The binder covers a broad surface of an SGNH domain-containing protein from Caenorhabditis: an exposed strand, the helices on either side of it, and several loops carrying charged residues. The binder, a 63-residue miniprotein, lays its third strand alongside the target's strand, with a helix and two more strands completing the contact.

Target sequence: MTKSNIQDDPVYKTMKTQMLKFIKNIKFKLYILDALPRHHRKIFDIVPLLKNHTSPEKIDKLMIKPDNFEMARKRHAQLIKDCNLEIPGKCVLVDYKPEFFQKSTNSYRYFDEKGISYWTQGHHLSPHGIEHVRHVWTDICRKL

Starting binder: MDEDISPEELARRLKKLLSKALKSEVFLDGWFKYGNKWLFIFSFEFDDDDDFEFVVIVNDKDE

Predicted structure:
Amino acid sequence: MTKSNIQDDPVYKTMKTQMLKFIKNIKFKLYILDALPRHHRKIFDIVPLLKNHTSPEKIDKLMIKPDNFEMARKRHAQLIKDCNLEIPGKCVLVDYKPEFFQKSTNSYRYFDEKGISYWTQGHHLSPHGIEHVRHVWTDICRKL
Amino acid sequence: MDEDISPEELARRLKKLLSKALKSEVFLDGWFKYGNKWLFIFSFEFDDDDDFEFVVIVNDKDE
């Protein structure tokens, strides 16, 4: 039998051990956010760039780190499987990709057409970002 | 006997419990309300630049 490569990943092993123990001690479902490309921590003003006709794609490259978020997605996918084997229905994967991905450029966009960022430098959604994804959560809450 | 706690206090208690259970610093990234539900957004960092984020949904009413 060949083991999954992800099951041997030290980061995943830690994640699995901690999360499977944790889910046994809570009454709530966990709504796990799937990974997105991470953004740089540097603050810059997007509005002047748009006024100077900088392409949105160039701005994306300034905002978004070139990182391997796909490994994080593999870990999350495996965690959902292992979680639900342990406690059926306990872990739910939620994916913000549709809210940020631009099919026309095949790339992620982290600001709106006015240059207002969906993210803070602290690696979490700004109030503007929360409003952008709110419908994901209201749809989930309606089904509960 | 049971008193409603504020969402801020509930978030602090959840953060403390989550940090202890995960043996890692857990951040409260935000929260918001929809109807009678509170949604708390937490994150913590695994190595390899993996920011793990999850949401806990809590009814605002006790049983």

All structures and outcomes here come from computation, and none has been checked in the laboratory. Each candidate carries one or more swaps in the binder and is compared with the reference, the best design so far.

## Positions 50 and 57

In the binder's third strand, D50 touches target A72, forms a salt bridge with R75 and hydrogen-bonds to H76, while binder I57 rests on target Y31. What does D50S+I57T do?

The modelled interface deteriorates sharply, and the binder has no reliable placement. Losing the charge, the hydrophobic bulk or both could be responsible.

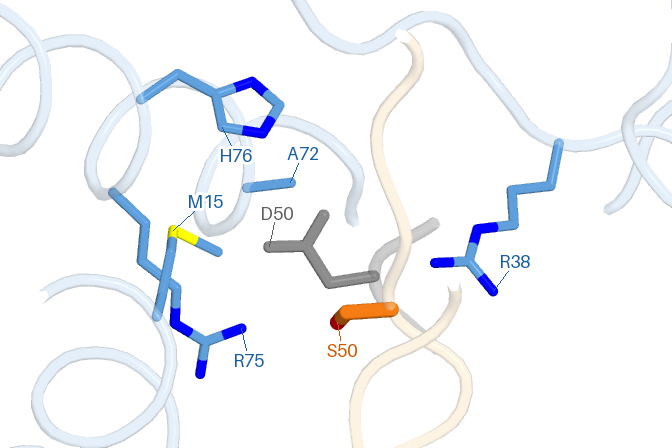
D50S near target R75 and H76, with the old side chain gray, the new one orange and target residues blue. Only one of the repeated predictions is pictured each time, with dashes for its possible hydrogen bonds; only those that persist from model to model count as bonds in the text.

## A loop and two strands

Consider L22I+L39P+D48P+F52L. Binder L22 makes a backbone hydrogen bond to target Q18, L39 lies against target W137 and C141, D48 has no lasting contact, and F52 sits among target M15, M19, I32, H76 and L79. How does this candidate fare?

The predicted effect is strongly negative, with no dependable pose. Proline lacks a backbone NH and disrupts sheets, making L39P a plausible but unproven culprit.

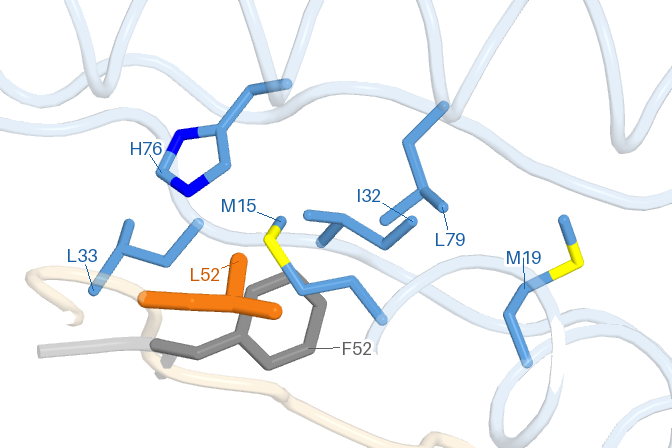
F52L among target M15, M19, I32, H76 and L79.

## Position 54

Binder F54, in the third strand, leans on target L30 and I32. Can isoleucine stand in, as F54I?

The modelled interface deteriorates. I54 reaches only L30, and binder F44 loses target M19, despite new contacts with target H124 elsewhere. The smaller, branched side chain probably fills this hydrophobic spot less well.

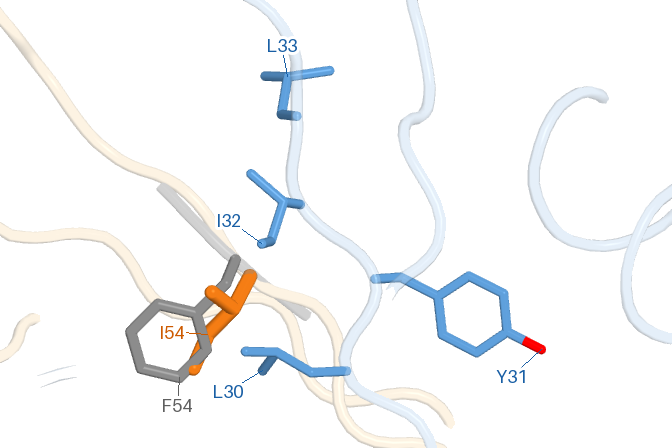
F54I beside target L30 and I32.

## The helix and its loop

Binder L18, on the helix, touches target F22, and the backbone of binder L22 bonds to target Q18. What follows from L18F+L22H?

Here the predicted effect is negative. F18 adds target Q18 and H22 moves to target T14, but binder A21 loses target F22, and binder F44 and F52 lose M19. The binder seems to shift, trading away hydrophobic contacts.

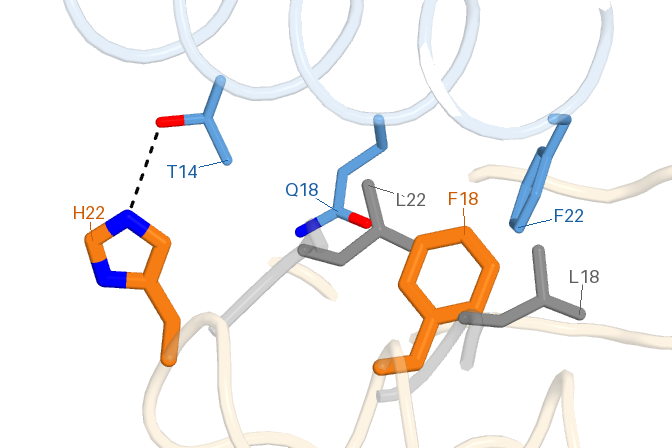
L18F+L22H near target T14, Q18 and F22, with the old binder laid onto the new pose.

## First and third strands

Binder D29 touches target H124, F32 covers target R134 and W137, D51 pairs with target R38, and F54 meets target L30 and I32. Where does D29E+F32W+D51E+F54L lead?

It leads to a large deterioration in the model. E29 gains a hydrogen bond to H124, but W32 loses R134, E51 gives up the salt bridge, and L54 exchanges I32 for M19. Several losses may add up.

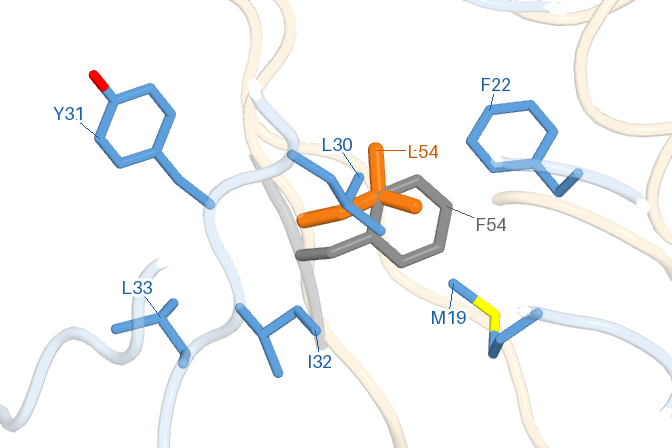
F54L near target M19, L30 and I32.

## Positions 47 and 53

Binder D47 touches target V11, and binder E53 joins target L33 through backbone hydrogen bonding and packing. What should we expect of D47E+E53Y?

The predicted effect is heavily negative, and no pose can be trusted. A bulky ring might disturb the strand pairing, though there are no contacts to confirm it.

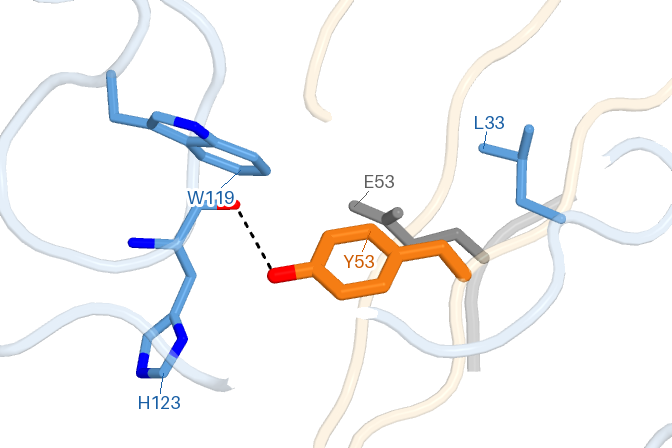
E53Y near target L33, W119 and H123.

## Position 41

I41, in the binder's second strand, makes no consistent contact with the target. What happens with I41F?

The modelled interface improves, and this candidate becomes the reference. F41 reaches target I130 and W137, apparently spanning a gap that isoleucine leaves open. Binder F32 gives up W137, while binder L14 gains target F28.

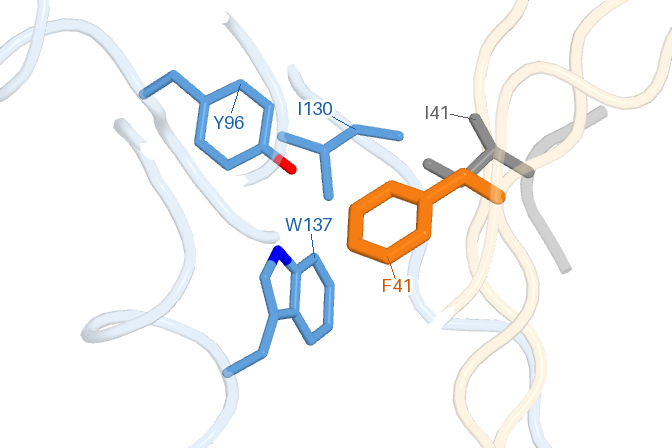
I41F beside target Y96, I130 and W137.

## Positions 24 and 54

Binder S24, in a loop, only grazes target Q18, and F54 now contacts target F22, L30 and I32. How does S24Y+F54Y compare?

The modelled interface deteriorates greatly. Y24 finds target T14, Y54 loses I32, and binder L14 leaves target F28. A hydroxyl may be unwelcome among these hydrophobic residues, although S24Y could share the blame.

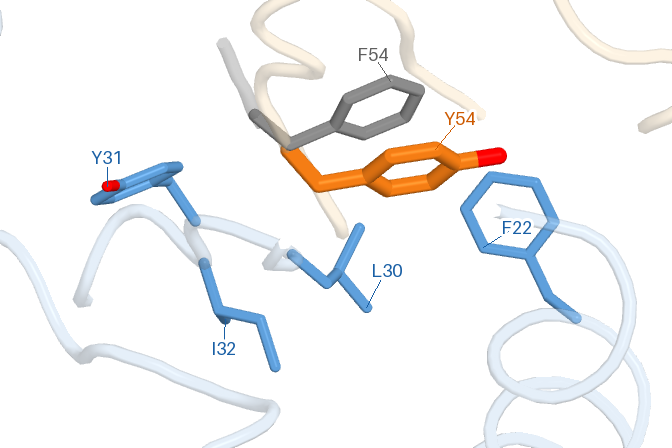
F54Y near target F22, L30 and I32.

## Around target C141

Binder L39 sits on target W137 and C141, and binder I57 on target Y31 and C141. What do the larger rings of L39Y+I57W bring?

They bring a strongly negative predicted effect and leave the binder's position uncertain. Two large side chains converging on one patch may crowd it.

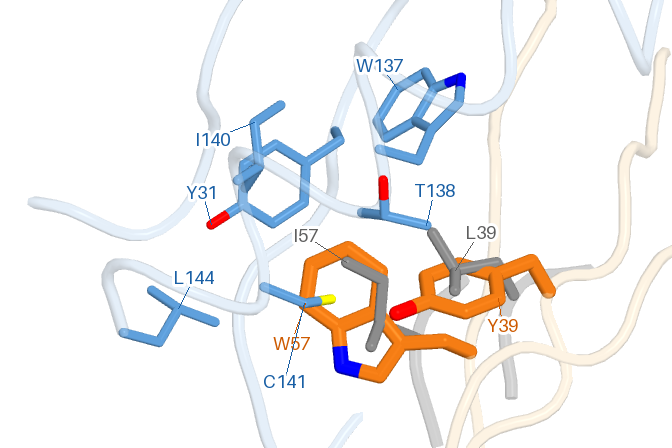
L39Y+I57W around target Y31, W137 and C141.

## Positions 46 and 52

Binder F46 covers target V11 and M15, while F52 contacts target M19, I32, H76 and L79. What is the effect of F46W+F52Y?

The model shows a steep deterioration. W46 shifts to target T14, M15 and Q18, and Y52 touches just M15 and H76. The polar tip of Y52 may keep it out of the pocket, or the larger W46 may displace it.

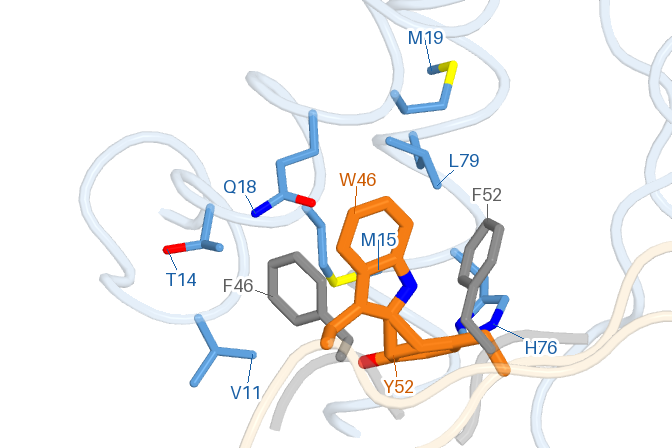
F46W+F52Y near target M15, M19, H76 and L79.

## Positions 21 and 46

Binder A21, on the helix, touches target F22, and F46 lies over target V11 and M15. What if one grows and the other shrinks, in A21I+F46A?

The predicted effect is very negative. I21 contacts target K21 and N25 instead of F22, A46 hardly reaches M15, and binder F52 and F54 lose target M19 and L30, respectively. Alanine is probably too small to cover this patch, though A21I may contribute.

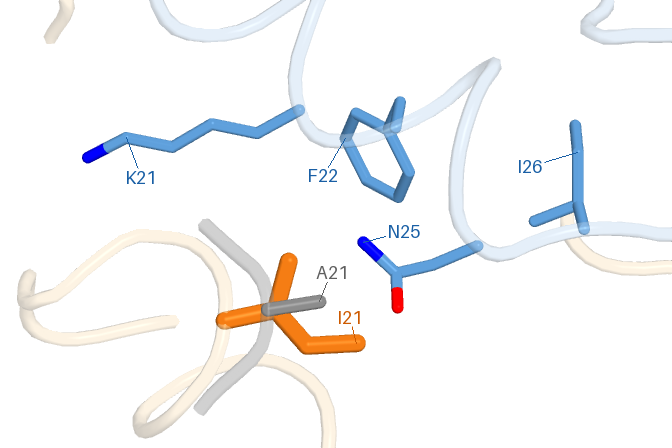
A21I near target K21, F22 and N25.

## Positions 29, 30, 32 and 53

Binder D29 touches target H124, G30 skims target I130, F32 meets I130 and R134, and E53 pairs with target L33. What comes of D29E+G30Y+F32Y+E53R?

The modelled interface is essentially unchanged, so the reference stays. E29 hydrogen-bonds to H124, Y30 settles on I130, and R53 keeps the strand pairing while bonding to the backbone of target H123. Binder Y32 and F41 both lack contact with I130, so gains and losses may cancel.

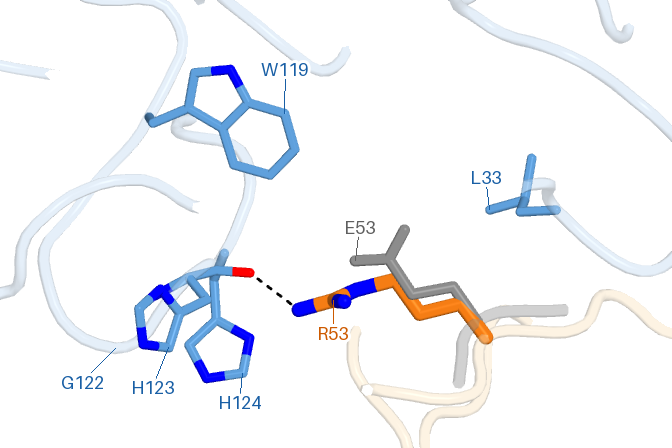
E53R near target L33 and H123.

## Positions 21 and 49

Binder A21 touches target F22, while loop residue D49 has a backbone hydrogen bond to target R38 and a salt bridge with K65. How does A21W+D49K perform?

The modelled interface deteriorates severely, even though W21 spreads over target F22, N25 and I26. K49 keeps the backbone bond but loses the salt bridge. A positive charge beside R38 and K65 is a likely cost, though it is not tested alone.

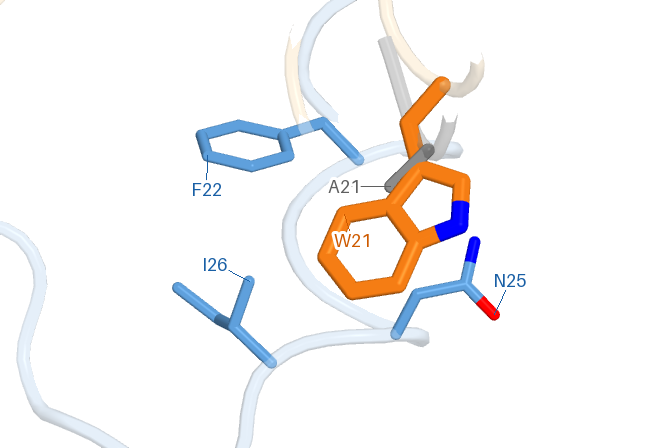
A21W against target F22, N25 and I26.

## Position 45

Binder E45, in the second strand, forms a salt bridge with target R41. Does removing its charge with E45Q matter?

The predicted effect is about neutral, and the swap is not kept. Q45 merely brushes target R38, while binder D50 gains target A72 and H76. The bridge seems dispensable, or is offset by these gains.

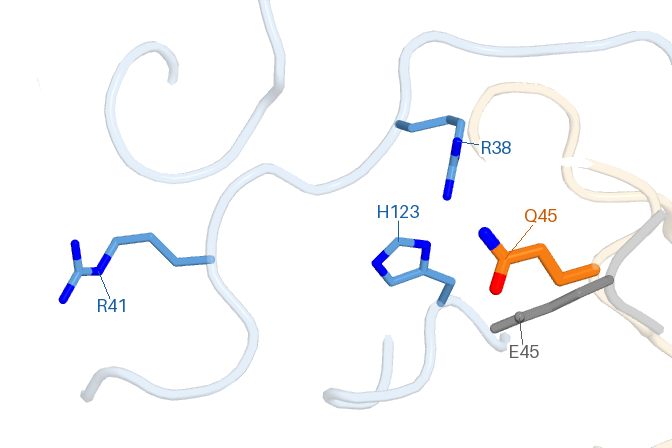
E45Q near target R38, R41 and H123.

## Positions 29 and 50

Binder D29 lies against target H124, and binder D50 pairs with target R75. What does D29Y+D50E change?

The predicted effect is positive, and both swaps enter the reference. Y29 extends from H124 to target I130, while E50 preserves the salt bridge. The added ring contact is an appealing explanation, but neither swap is tested separately.

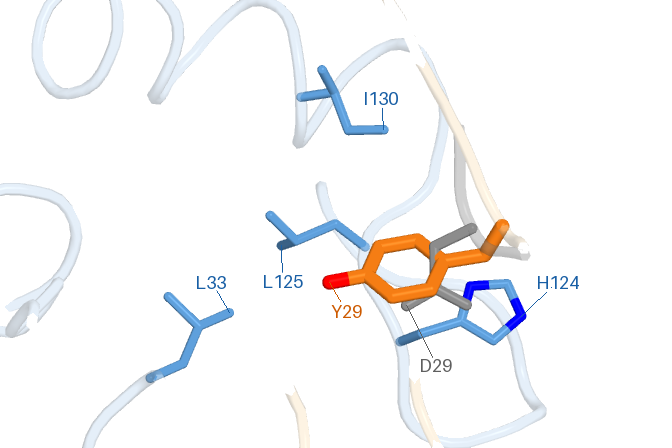
D29Y near target H124 and I130.

## Along a target helix

Binder A21 touches target F22 and N25, and L22 contacts target Q18 and F22, bonding to Q18 through its backbone. Binder F44 rests on target M19, and F46 on T14 and M15. What about A21Y+L22I+F44Y+F46V?

The modelled interface improves, giving a new reference. Y21 lies along target K21, F22 and N25, hydrogen-bonding to N25. I22 moves to M19, Y44 adds a hydrogen bond to Q18, and V46 covers V11 and M15. Tyrosine plausibly suits this helix's mix of polar and hydrophobic residues, though the credit belongs to the set.

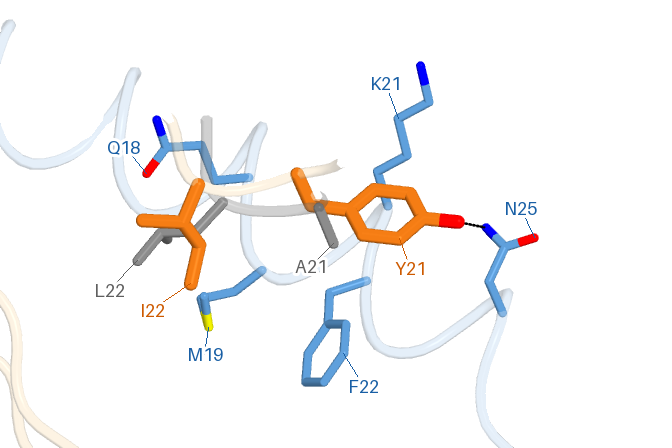
A21Y+L22I near target M19, K21, F22 and N25, with the old binder laid onto the new pose.

## Positions 32, 33, 49 and 52

Binder F32 contacts target I130 and R134, and K33 bonds to R134 through its backbone. Binder D49 forms salt bridges with target R38, R41 and K65, and F52 fills its pocket. How does F32P+K33V+D49E+F52L fare?

The predicted effect is negligible, and the reference stands. P32 and V33 all but leave the target, and E49 loses the bridges while touching target V11. L52 retains target M15, M19, H76 and L79, and binder Y34 picks up R134 and W137, perhaps compensating.

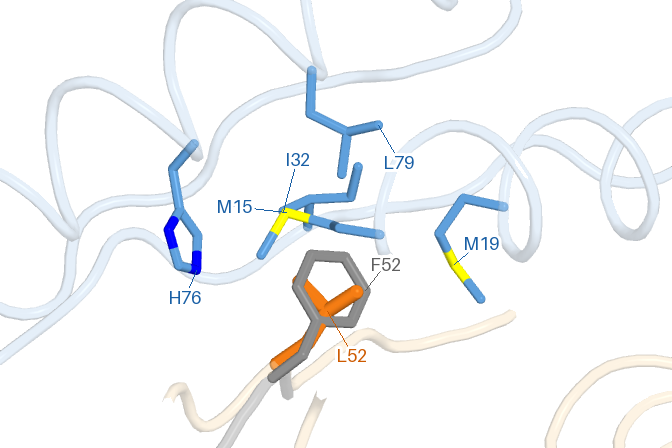
F52L among target M15, M19, H76 and L79.

## What the target wants

The best design carries A21Y+L22I+D29Y+I41F+F44Y+F46V+D50E. Its modelled interface is confident and greatly improved over the start.

Final binder: MDEDISPEELARRLKKLLSKYIKSEVFLYGWFKYGNKWLFFFSYEVDDDEDFEFVVIVNDKDE

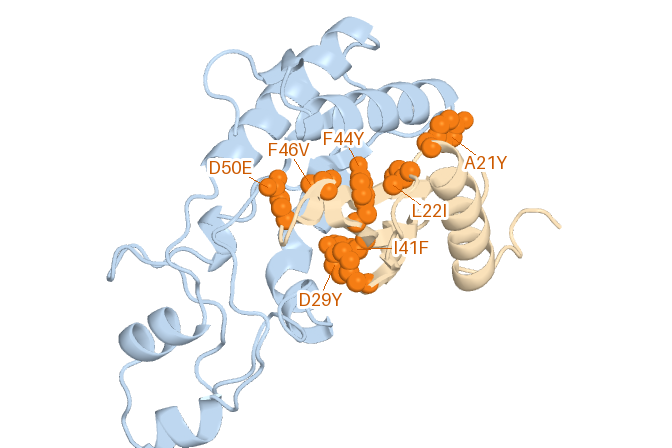
The final complex, with the target pale blue, the binder pale orange and side chains that differ from the start as orange spheres.

The predictions favor a binder whose residues 53 and 55 pair by backbone with target L33 and Y31, flanked by hydrophobic side chains. On one side, they favor phenylalanine at binder position 54, phenylalanine or leucine at 52, and valine or phenylalanine at 46. On the other, they favor phenylalanine at 41, against target I130 and W137, with aliphatic residues at 39 and 57. The best support is for F41 and F54, where single swaps isolate the effect.

Tyrosines at binder positions 21, 29 and 44 appear in winning combinations, and acidic residues at 49 and 50 suit the target's basic patch. The predictions argue against isoleucine at 54 and, less certainly because the swaps come in groups, against tyrosine at 52 or 54, alanine at 46, lysine at 49, serine at 50, proline at 39, and large rings at 39 and 57 together.